# Shaping a nanobody against an Mrr-like domain

The target is a bacterial protein containing a restriction system Mrr-like N-terminal domain. The nanobody's site is a mostly helical surface with adjoining loops, where hydrophobic side chains lie among polar and charged ones.

Target sequence: MEAEVASAITESELYVPLLQILDKAPGGFMTTAAIVVELENLFQPEGIDAEILKNRSDTHFSQKVRNIISHKNVPGNPINDGLVIYHSKRHGLEITDAGRAYLKRKGL

Starting nanobody: EVQLVESGGGVVQPGGSLRLSCAASGSIDSILTSAWYRQAPGKQRELVALIFLDGGRRSADSVKGRFTISRVNAKDTVYLQMNSLRPEDTALYYCYMHIFSSGRFRNYWGQGTLVTVSS

Folding the sequences together gives this model.
Amino acid sequence: MEAEVASAITESELYVPLLQILDKAPGGFMTTAAIVVELENLFQPEGIDAEILKNRSDTHFSQKVRNIISHKNVPGNPINDGLVIYHSKRHGLEITDAGRAYLKRKGL
Amino acid sequence: EVQLVESGGGVVQPGGSLRLSCAASGSIDSILTSAWYRQAPGKQRELVALIFLDGGRRSADSVKGRFTISRVNAKDTVYLQMNSLRPEDTALYYCYMHIFSSGRFRNYWGQGTLVTVSS
């Protein structure tokens, strides 16, 4: 569960930045751990998003990143929409040709 | 290698304005996030404002409505327009950029530019 404040970062705000870093990564693939690091660098989370989750070693922000995978069956999610492939054995995400085409259509 | 050069700091009266600049130089493929941080004496460094690659912006509640971050991509330069300045805005202001260059993601920090708002 995440708290919603005026400055809180939403899960859907992560989608395009996720595609952008995957598009730049070698082979279009990054581990989930690397994605968390890069999205943290992009978003510079503060307040509730920077707080460590109860009984965990990660933050609320990192949980929002991992929730992209947990919510992979929700319309609009990049995995659901075929823009990204989740590779459970490799613990990471890969951008698809559709994901790269999506970025091009957005001028990104 | 990438270097960030900040400018625009100085001494100003309360209610005044300053414009900070941060220019990135070196081998740059793309600037992904640009931000301004500040650190007042005896306080932790805090994020003031940031701008994403797509132009989206976020700022600290303490500066909302007074400070505006902007970027000119052609110049690899980010700005912080600071209006209605208050004594509590006195701090060393740092530029931060997350940059993709030579196949790698890297963080860069400027040396800081001092802003003093004297009452």

Residues are numbered sequentially along each chain, not by an antibody scheme. Every structure and every effect on binding here comes from computation, not experiment. Each step mutates the parent, meaning the best design so far, and is compared with it.

## L50F+R58N

What happens when CDR2 takes phenylalanine at 50 and asparagine at 58? The variant is expected to be a much weaker binder, and it cannot be placed reliably on the target.

In the parent, Leu50 rests on target Phe43. Binder Arg58 forms a salt bridge with target Glu13, lies against Ile9 and hydrogen-bonds to the backbone of Ser7 and Ala8. Short, neutral asparagine probably cannot do all that.

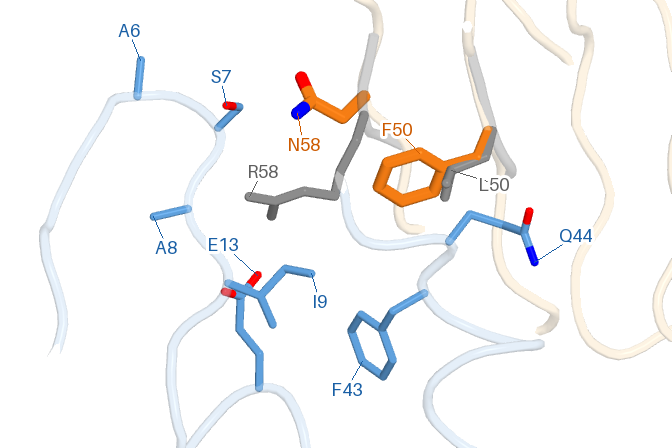
L50F+R58N laid onto the parent's pose, with old side chains gray, new ones orange and target residues, including Ile9, Glu13 and Phe43, blue. Each close-up shows one of several predicted models, with close polar atoms joined by dashes; only those that persist from model to model count as bonds in the text.

## L53V+N107D

How does valine at 53 in CDR2 fare alongside aspartate at 107 in CDR3? A far weaker binder is predicted, with no dependable pose.

Binder Leu53 only grazes target Gln20, while binder Asn107 hydrogen-bonds to target Asn41. Aspartate brings a negative charge toward a helix that also carries target Glu38, which may be unfavorable.

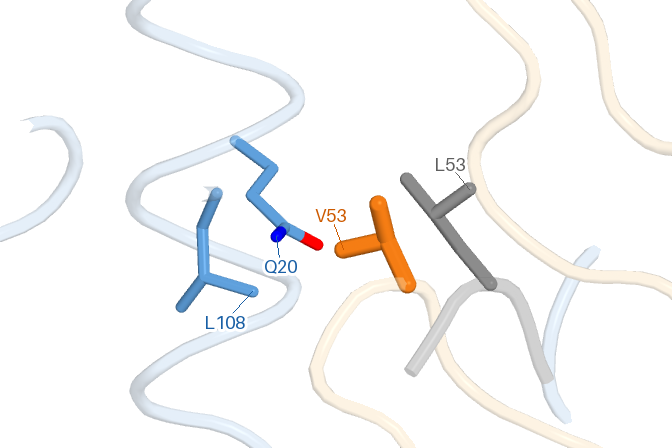
L53V beside target Gln20 and Leu108.

## T33W+N107Y

What do aromatic rings at 33 in CDR1 and 107 in CDR3 do? They are expected to make a much weaker binder, whose placement is uncertain.

The parent's Thr33 touches target Leu42 and hydrogen-bonds to its backbone. Tryptophan may be too large for so close an approach, and tyrosine replaces the amide that bonds to target Asn41.

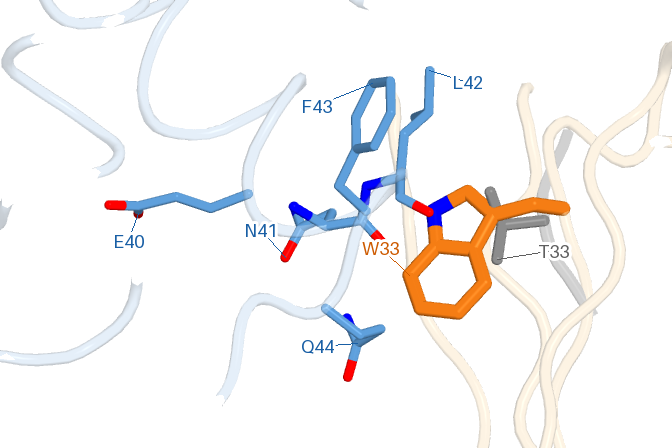
T33W overlaid on the parent's pose, near target Asn41, Leu42 and Phe43.

## R58D+F100E

What if Arg58 in CDR2 and Phe100 in CDR3 both become acidic? The expectation is a far weaker binder.

No trustworthy pose emerges, but aspartate at 58 would plausibly repel target Glu13. Glutamate at 100 might in principle pair with target Lys24, yet it removes the ring that leans on that lysine.

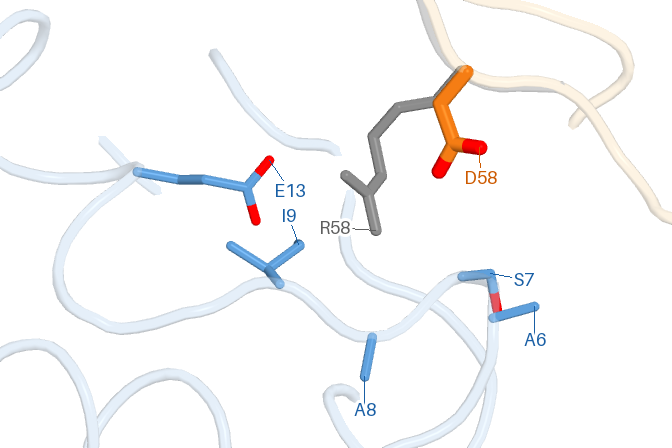
R58D on the parent's pose, with target Ile9 and Glu13.

## F52H+R58S

How does CDR2 respond to histidine at 52 and serine at 58? This design is expected to bind much more weakly, and its orientation is unresolved.

Binder Phe52 lies against target Phe43, a hydrophobic contact that polar histidine may serve poorly. Serine has neither the length nor the charge for arginine's bridge to target Glu13.

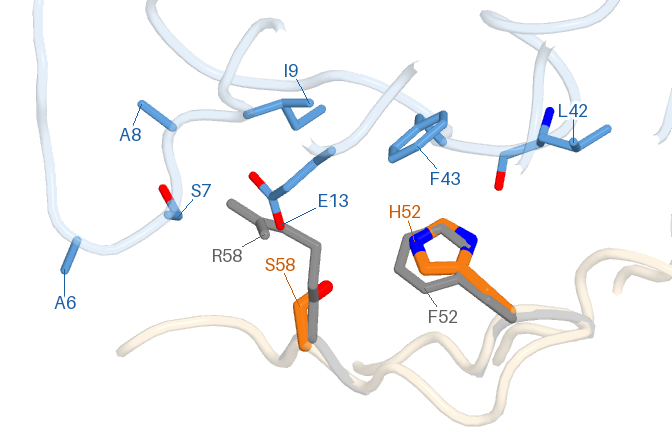
F52H+R58S superimposed on the parent's pose, with target Glu13, Leu42 and Phe43.

## S30D+T33L+F100P

What follows from aspartate at 30 and leucine at 33 in CDR1, plus proline at 100 in CDR3? A much weaker binder is expected, without a credible pose.

The mutations remove the hydroxyls that bond to target Lys24 and the Leu42 backbone, along with the ring resting on Lys24. Proline could also distort CDR3.

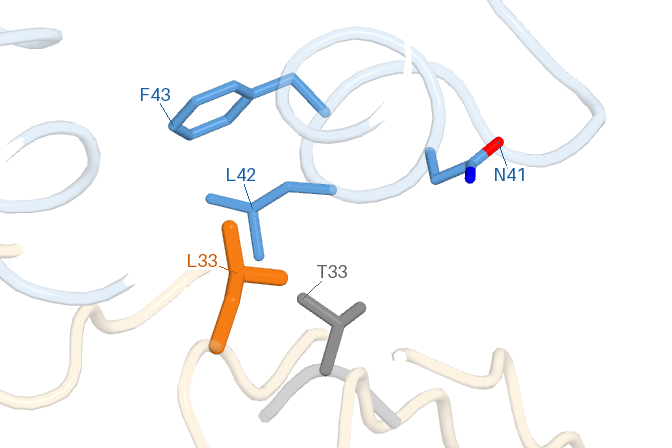
T33L next to target Asn41, Leu42 and Phe43.

## S30D+R58K+N107Q

What about one mutation per CDR: aspartate at 30, lysine at 58 and glutamine at 107? The prediction is a far weaker binder, with no settled placement.

Lysine keeps the charge facing target Glu13 but lacks arginine's branched group of hydrogen-bond donors. That may matter, although the parent's bonds to target Lys24 and Asn41 are also at stake.

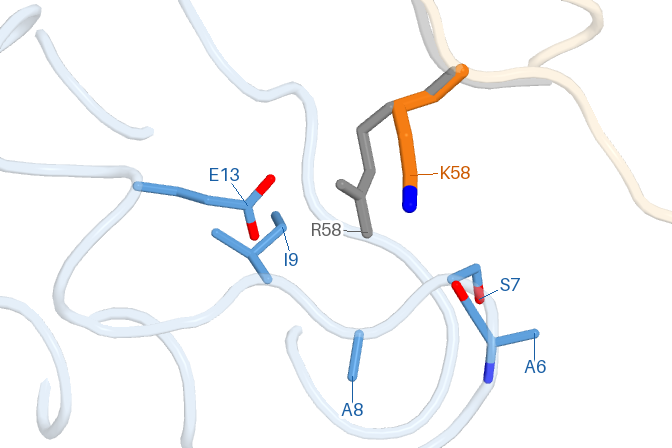
R58K laid over the parent's pose, near target Ser7, Ala8 and Glu13.

## L32I+L50I

What comes of swapping leucine for isoleucine at 32 in CDR1 and 50 in CDR2? The result is expected to be a much weaker binder.

In the parent, Leu32 contacts target Lys24 and Leu42, and Leu50 meets target Phe43. Isoleucine is similarly hydrophobic but branches nearer the backbone, so shape may be responsible. There is no reliable pose to confirm this.

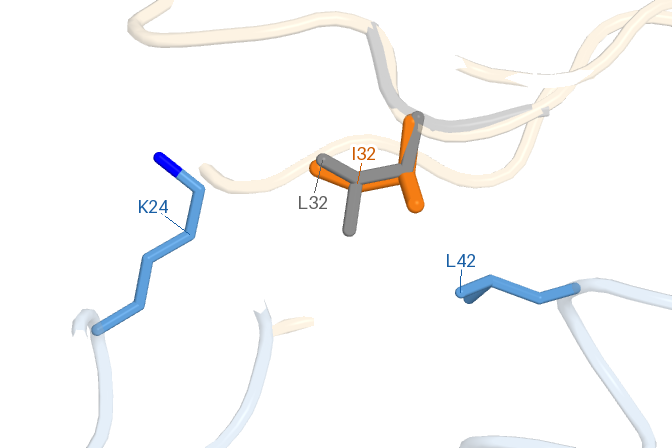
L32I on the parent's pose, beside target Lys24 and Leu42.

## S30R+L53I+R58H

How does arginine at 30 in CDR1 combine with isoleucine at 53 and histidine at 58 in CDR2? Predicted binding is far weaker, and the pose is uncertain.

Arginine puts a positive charge where serine bonded to target Lys24, inviting repulsion. Histidine, mostly neutral, is unlikely to preserve the salt bridge with target Glu13.

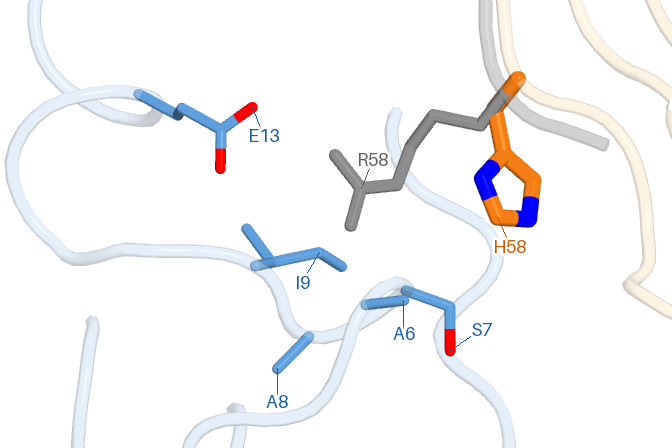
R58H overlaid on the parent's pose, with target Ala8, Ile9 and Glu13.

## T33V+Y96F+F100L

What if CDR1 takes valine at 33, and CDR3 phenylalanine at 96 and leucine at 100? A much weaker binder is expected, with no clear docking position.

Binder Tyr96 hydrogen-bonds to target Gln44 and the Asn41 backbone, and binder Thr33 to the target's Leu42 backbone. Their replacements keep the shapes but lack the hydroxyls. Those bonds may be important, though losing the ring against target Lys24 could contribute too.

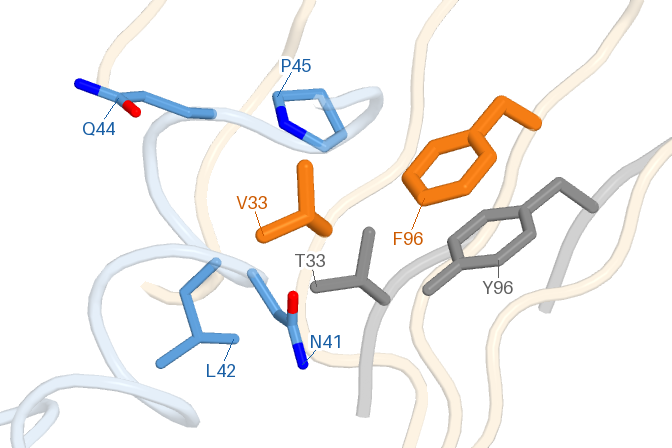
T33V+Y96F with target Asn41, Leu42 and Gln44.

## L53Q+N107S

What do glutamine at 53 in CDR2 and serine at 107 in CDR3 bring? This variant is expected to be a stronger binder, and it becomes the parent.

Where leucine merely brushed target Gln20, binder Gln53 makes a hydrogen bond. Binder Ser107 gives up the bond to target Asn41 and scarcely reaches it. The new polar pairing is a plausible source of the gain, but neither mutation is tested alone.

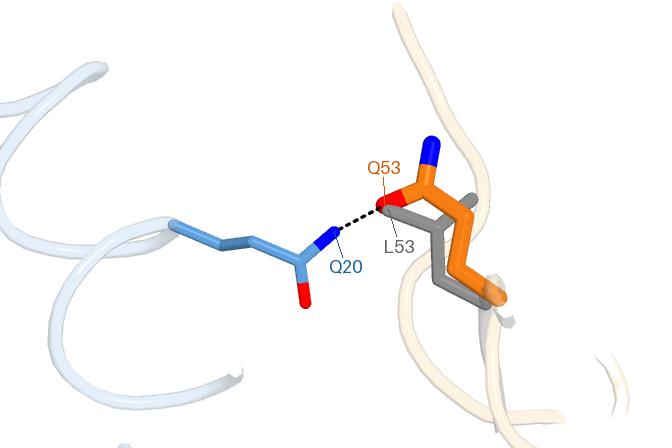
L53Q and target Gln20.

## T33W+Q53H

How does this parent take tryptophan at 33 in CDR1 and histidine at 53 in CDR2? It is expected to become a far weaker binder, and its pose is lost.

Both variants containing Trp33 fare badly, which fits a shortage of room beside target Leu42. Histidine may also disrupt the bond to target Gln20.

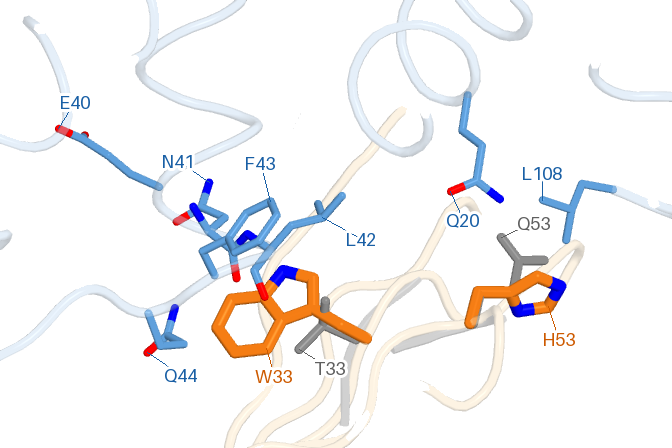
T33W+Q53H on the parent's pose, near target Gln20, Leu42 and Leu108.

## T33S+Q53L+H98F

What results from serine at 33 in CDR1, leucine at 53 in CDR2 and phenylalanine at 98 in CDR3? The trio is predicted to give a much weaker binder that cannot be confidently positioned.

The parent's His98 hydrogen-bonds to target Glu38 and lies against Asn41 and Leu42. Phenylalanine cannot make that bond, nor can leucine bond to target Gln20. Losing both together may be costly.

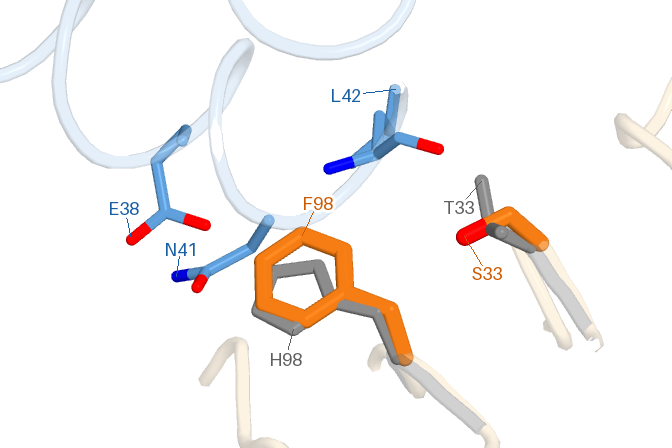
T33S+H98F superimposed on the parent's pose, with target Glu38, Asn41 and Leu42.

## H98F+S107N

What if CDR3 pairs phenylalanine at 98 with a return to asparagine at 107? A weaker binder is expected, so the parent stays.

Binder Phe98 sits against target Glu38, Asn41 and Leu42 without histidine's hydrogen bond, and binder Asn107 does not recover its bond to Asn41. Elsewhere, binder Ser30 loses its bond to target Lys24, and binder Leu50 its contact with target Phe43.

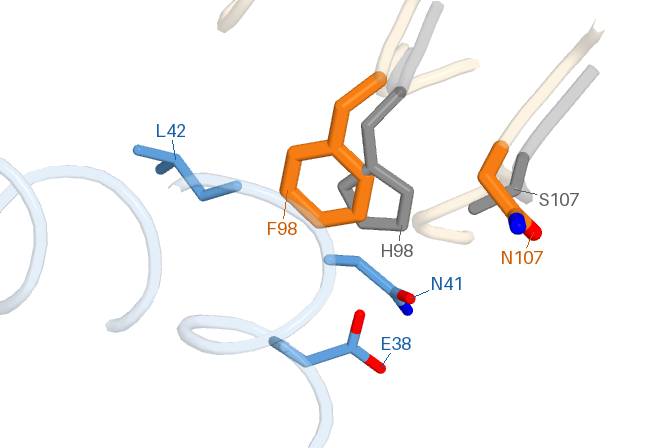
H98F+S107N beside target Glu38, Asn41 and Leu42.

## F52L+G56I+R104T

How do leucine at 52 and isoleucine at 56 in CDR2 fare with threonine at 104 in CDR3? The design is expected to be a much stronger binder, and all three mutations carry forward.

Binder Leu52 keeps the contact with target Phe43. Binder Ile56 rests against target Glu13, where glycine made no steady contact, and binder Asp54 shifts from target Leu108 to Val16 and Pro17. Position 104 has no lasting contact before or after. Broader packing along this helix may explain the gain, though the credit cannot be divided.

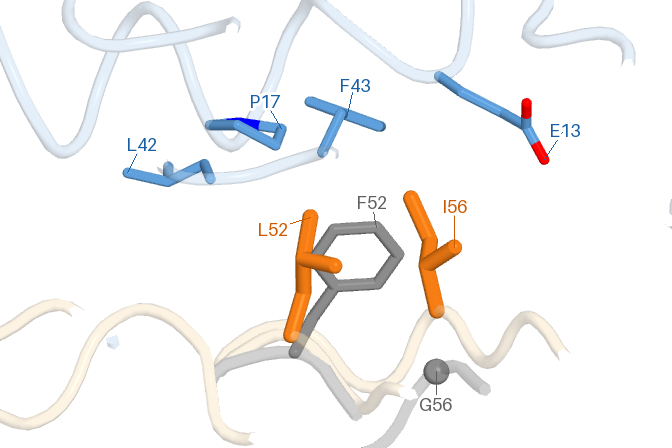
F52L+G56I with target Glu13, Pro17, Leu42 and Phe43.

## T33S+H98F

What do serine at 33 in CDR1 and phenylalanine at 98 in CDR3 do in this parent? They are expected to yield a stronger binder, and both are kept.

Binder Ser33 preserves threonine's packing and backbone bond with target Leu42. Binder Phe98 trades the hydrogen bond to target Glu38 for packing, while still covering Asn41 and Leu42. Binder Leu52 now also reaches Leu42, and binder Asp54 leaves target Pro17.

The same pair fared badly alongside Q53L in the previous parent, so its value seems to depend on keeping Gln53, on the intervening mutations, or on both.

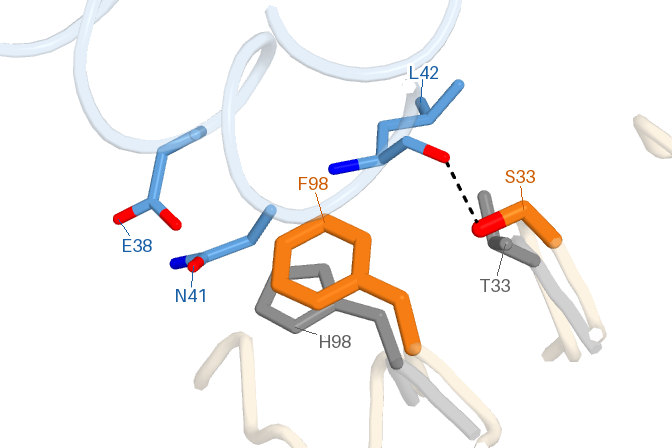
T33S+H98F next to target Glu38, Asn41 and Leu42.

## D29S+F98Y+F105Y

What happens with serine at 29 in CDR1 and tyrosines at 98 and 105 in CDR3? A far weaker binder is expected, and the mutations are dropped.

Both tyrosines add hydrogen bonds, Tyr98 to target Glu38 and Tyr105 to the backbone of target Ile21. However, the salt bridge from binder Asp29 to target Lys24 disappears, as does the bond from binder Arg58 to the target's Ala6 backbone. The new bonds apparently cannot offset those losses, perhaps because hydroxyls must shed water to enter an interface.

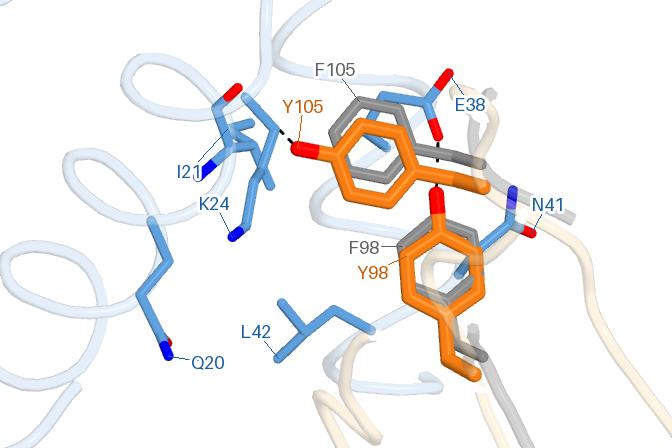
F98Y+F105Y among target Ile21, Lys24, Glu38, Asn41 and Leu42.

## T33S+F52L+L53Q+G56I+H98F+R104T+N107S

The best design carries these mutations. It has a confidently modelled interface and is expected to be a much stronger binder than the starting nanobody.

Final sequence: EVQLVESGGGVVQPGGSLRLSCAASGSIDSILSSAWYRQAPGKQRELVALILQDGIRRSADSVKGRFTISRVNAKDTVYLQMNSLRPEDTALYYCYMFIFSSGTFRSYWGQGTLVTVSS

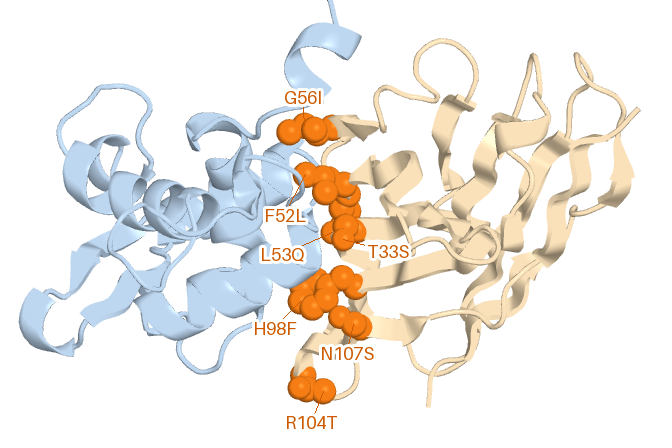
The final complex, with the target pale blue, the binder pale orange and side chains that differ from the start as orange spheres.

What does this target want from a binder? The predictions favor hydrophobic cover for target Leu42 and Phe43, supplied by binder Leu32, Leu50, Leu52 and Phe98, the last only in a suitable background. Around target Lys24, they favor the rings of binder Phe100 and Phe105 and the negative charge of Asp29. Near target Glu13, they favor arginine at binder position 58, with isoleucine at 56 adding packing.

The preferred polar contacts come from a small hydroxyl side chain at binder position 33 for the target's Leu42 backbone, glutamine at 53 for target Gln20, and tyrosines at 37 and 96 for target Gln44.

The predictions disfavor designs that replace Arg58 or Asp29, put bulk at 33, remove the hydroxyls at 33 and 96, or use isoleucine at 32 and 50. Every step changes several residues together, so each single-position preference remains an inference.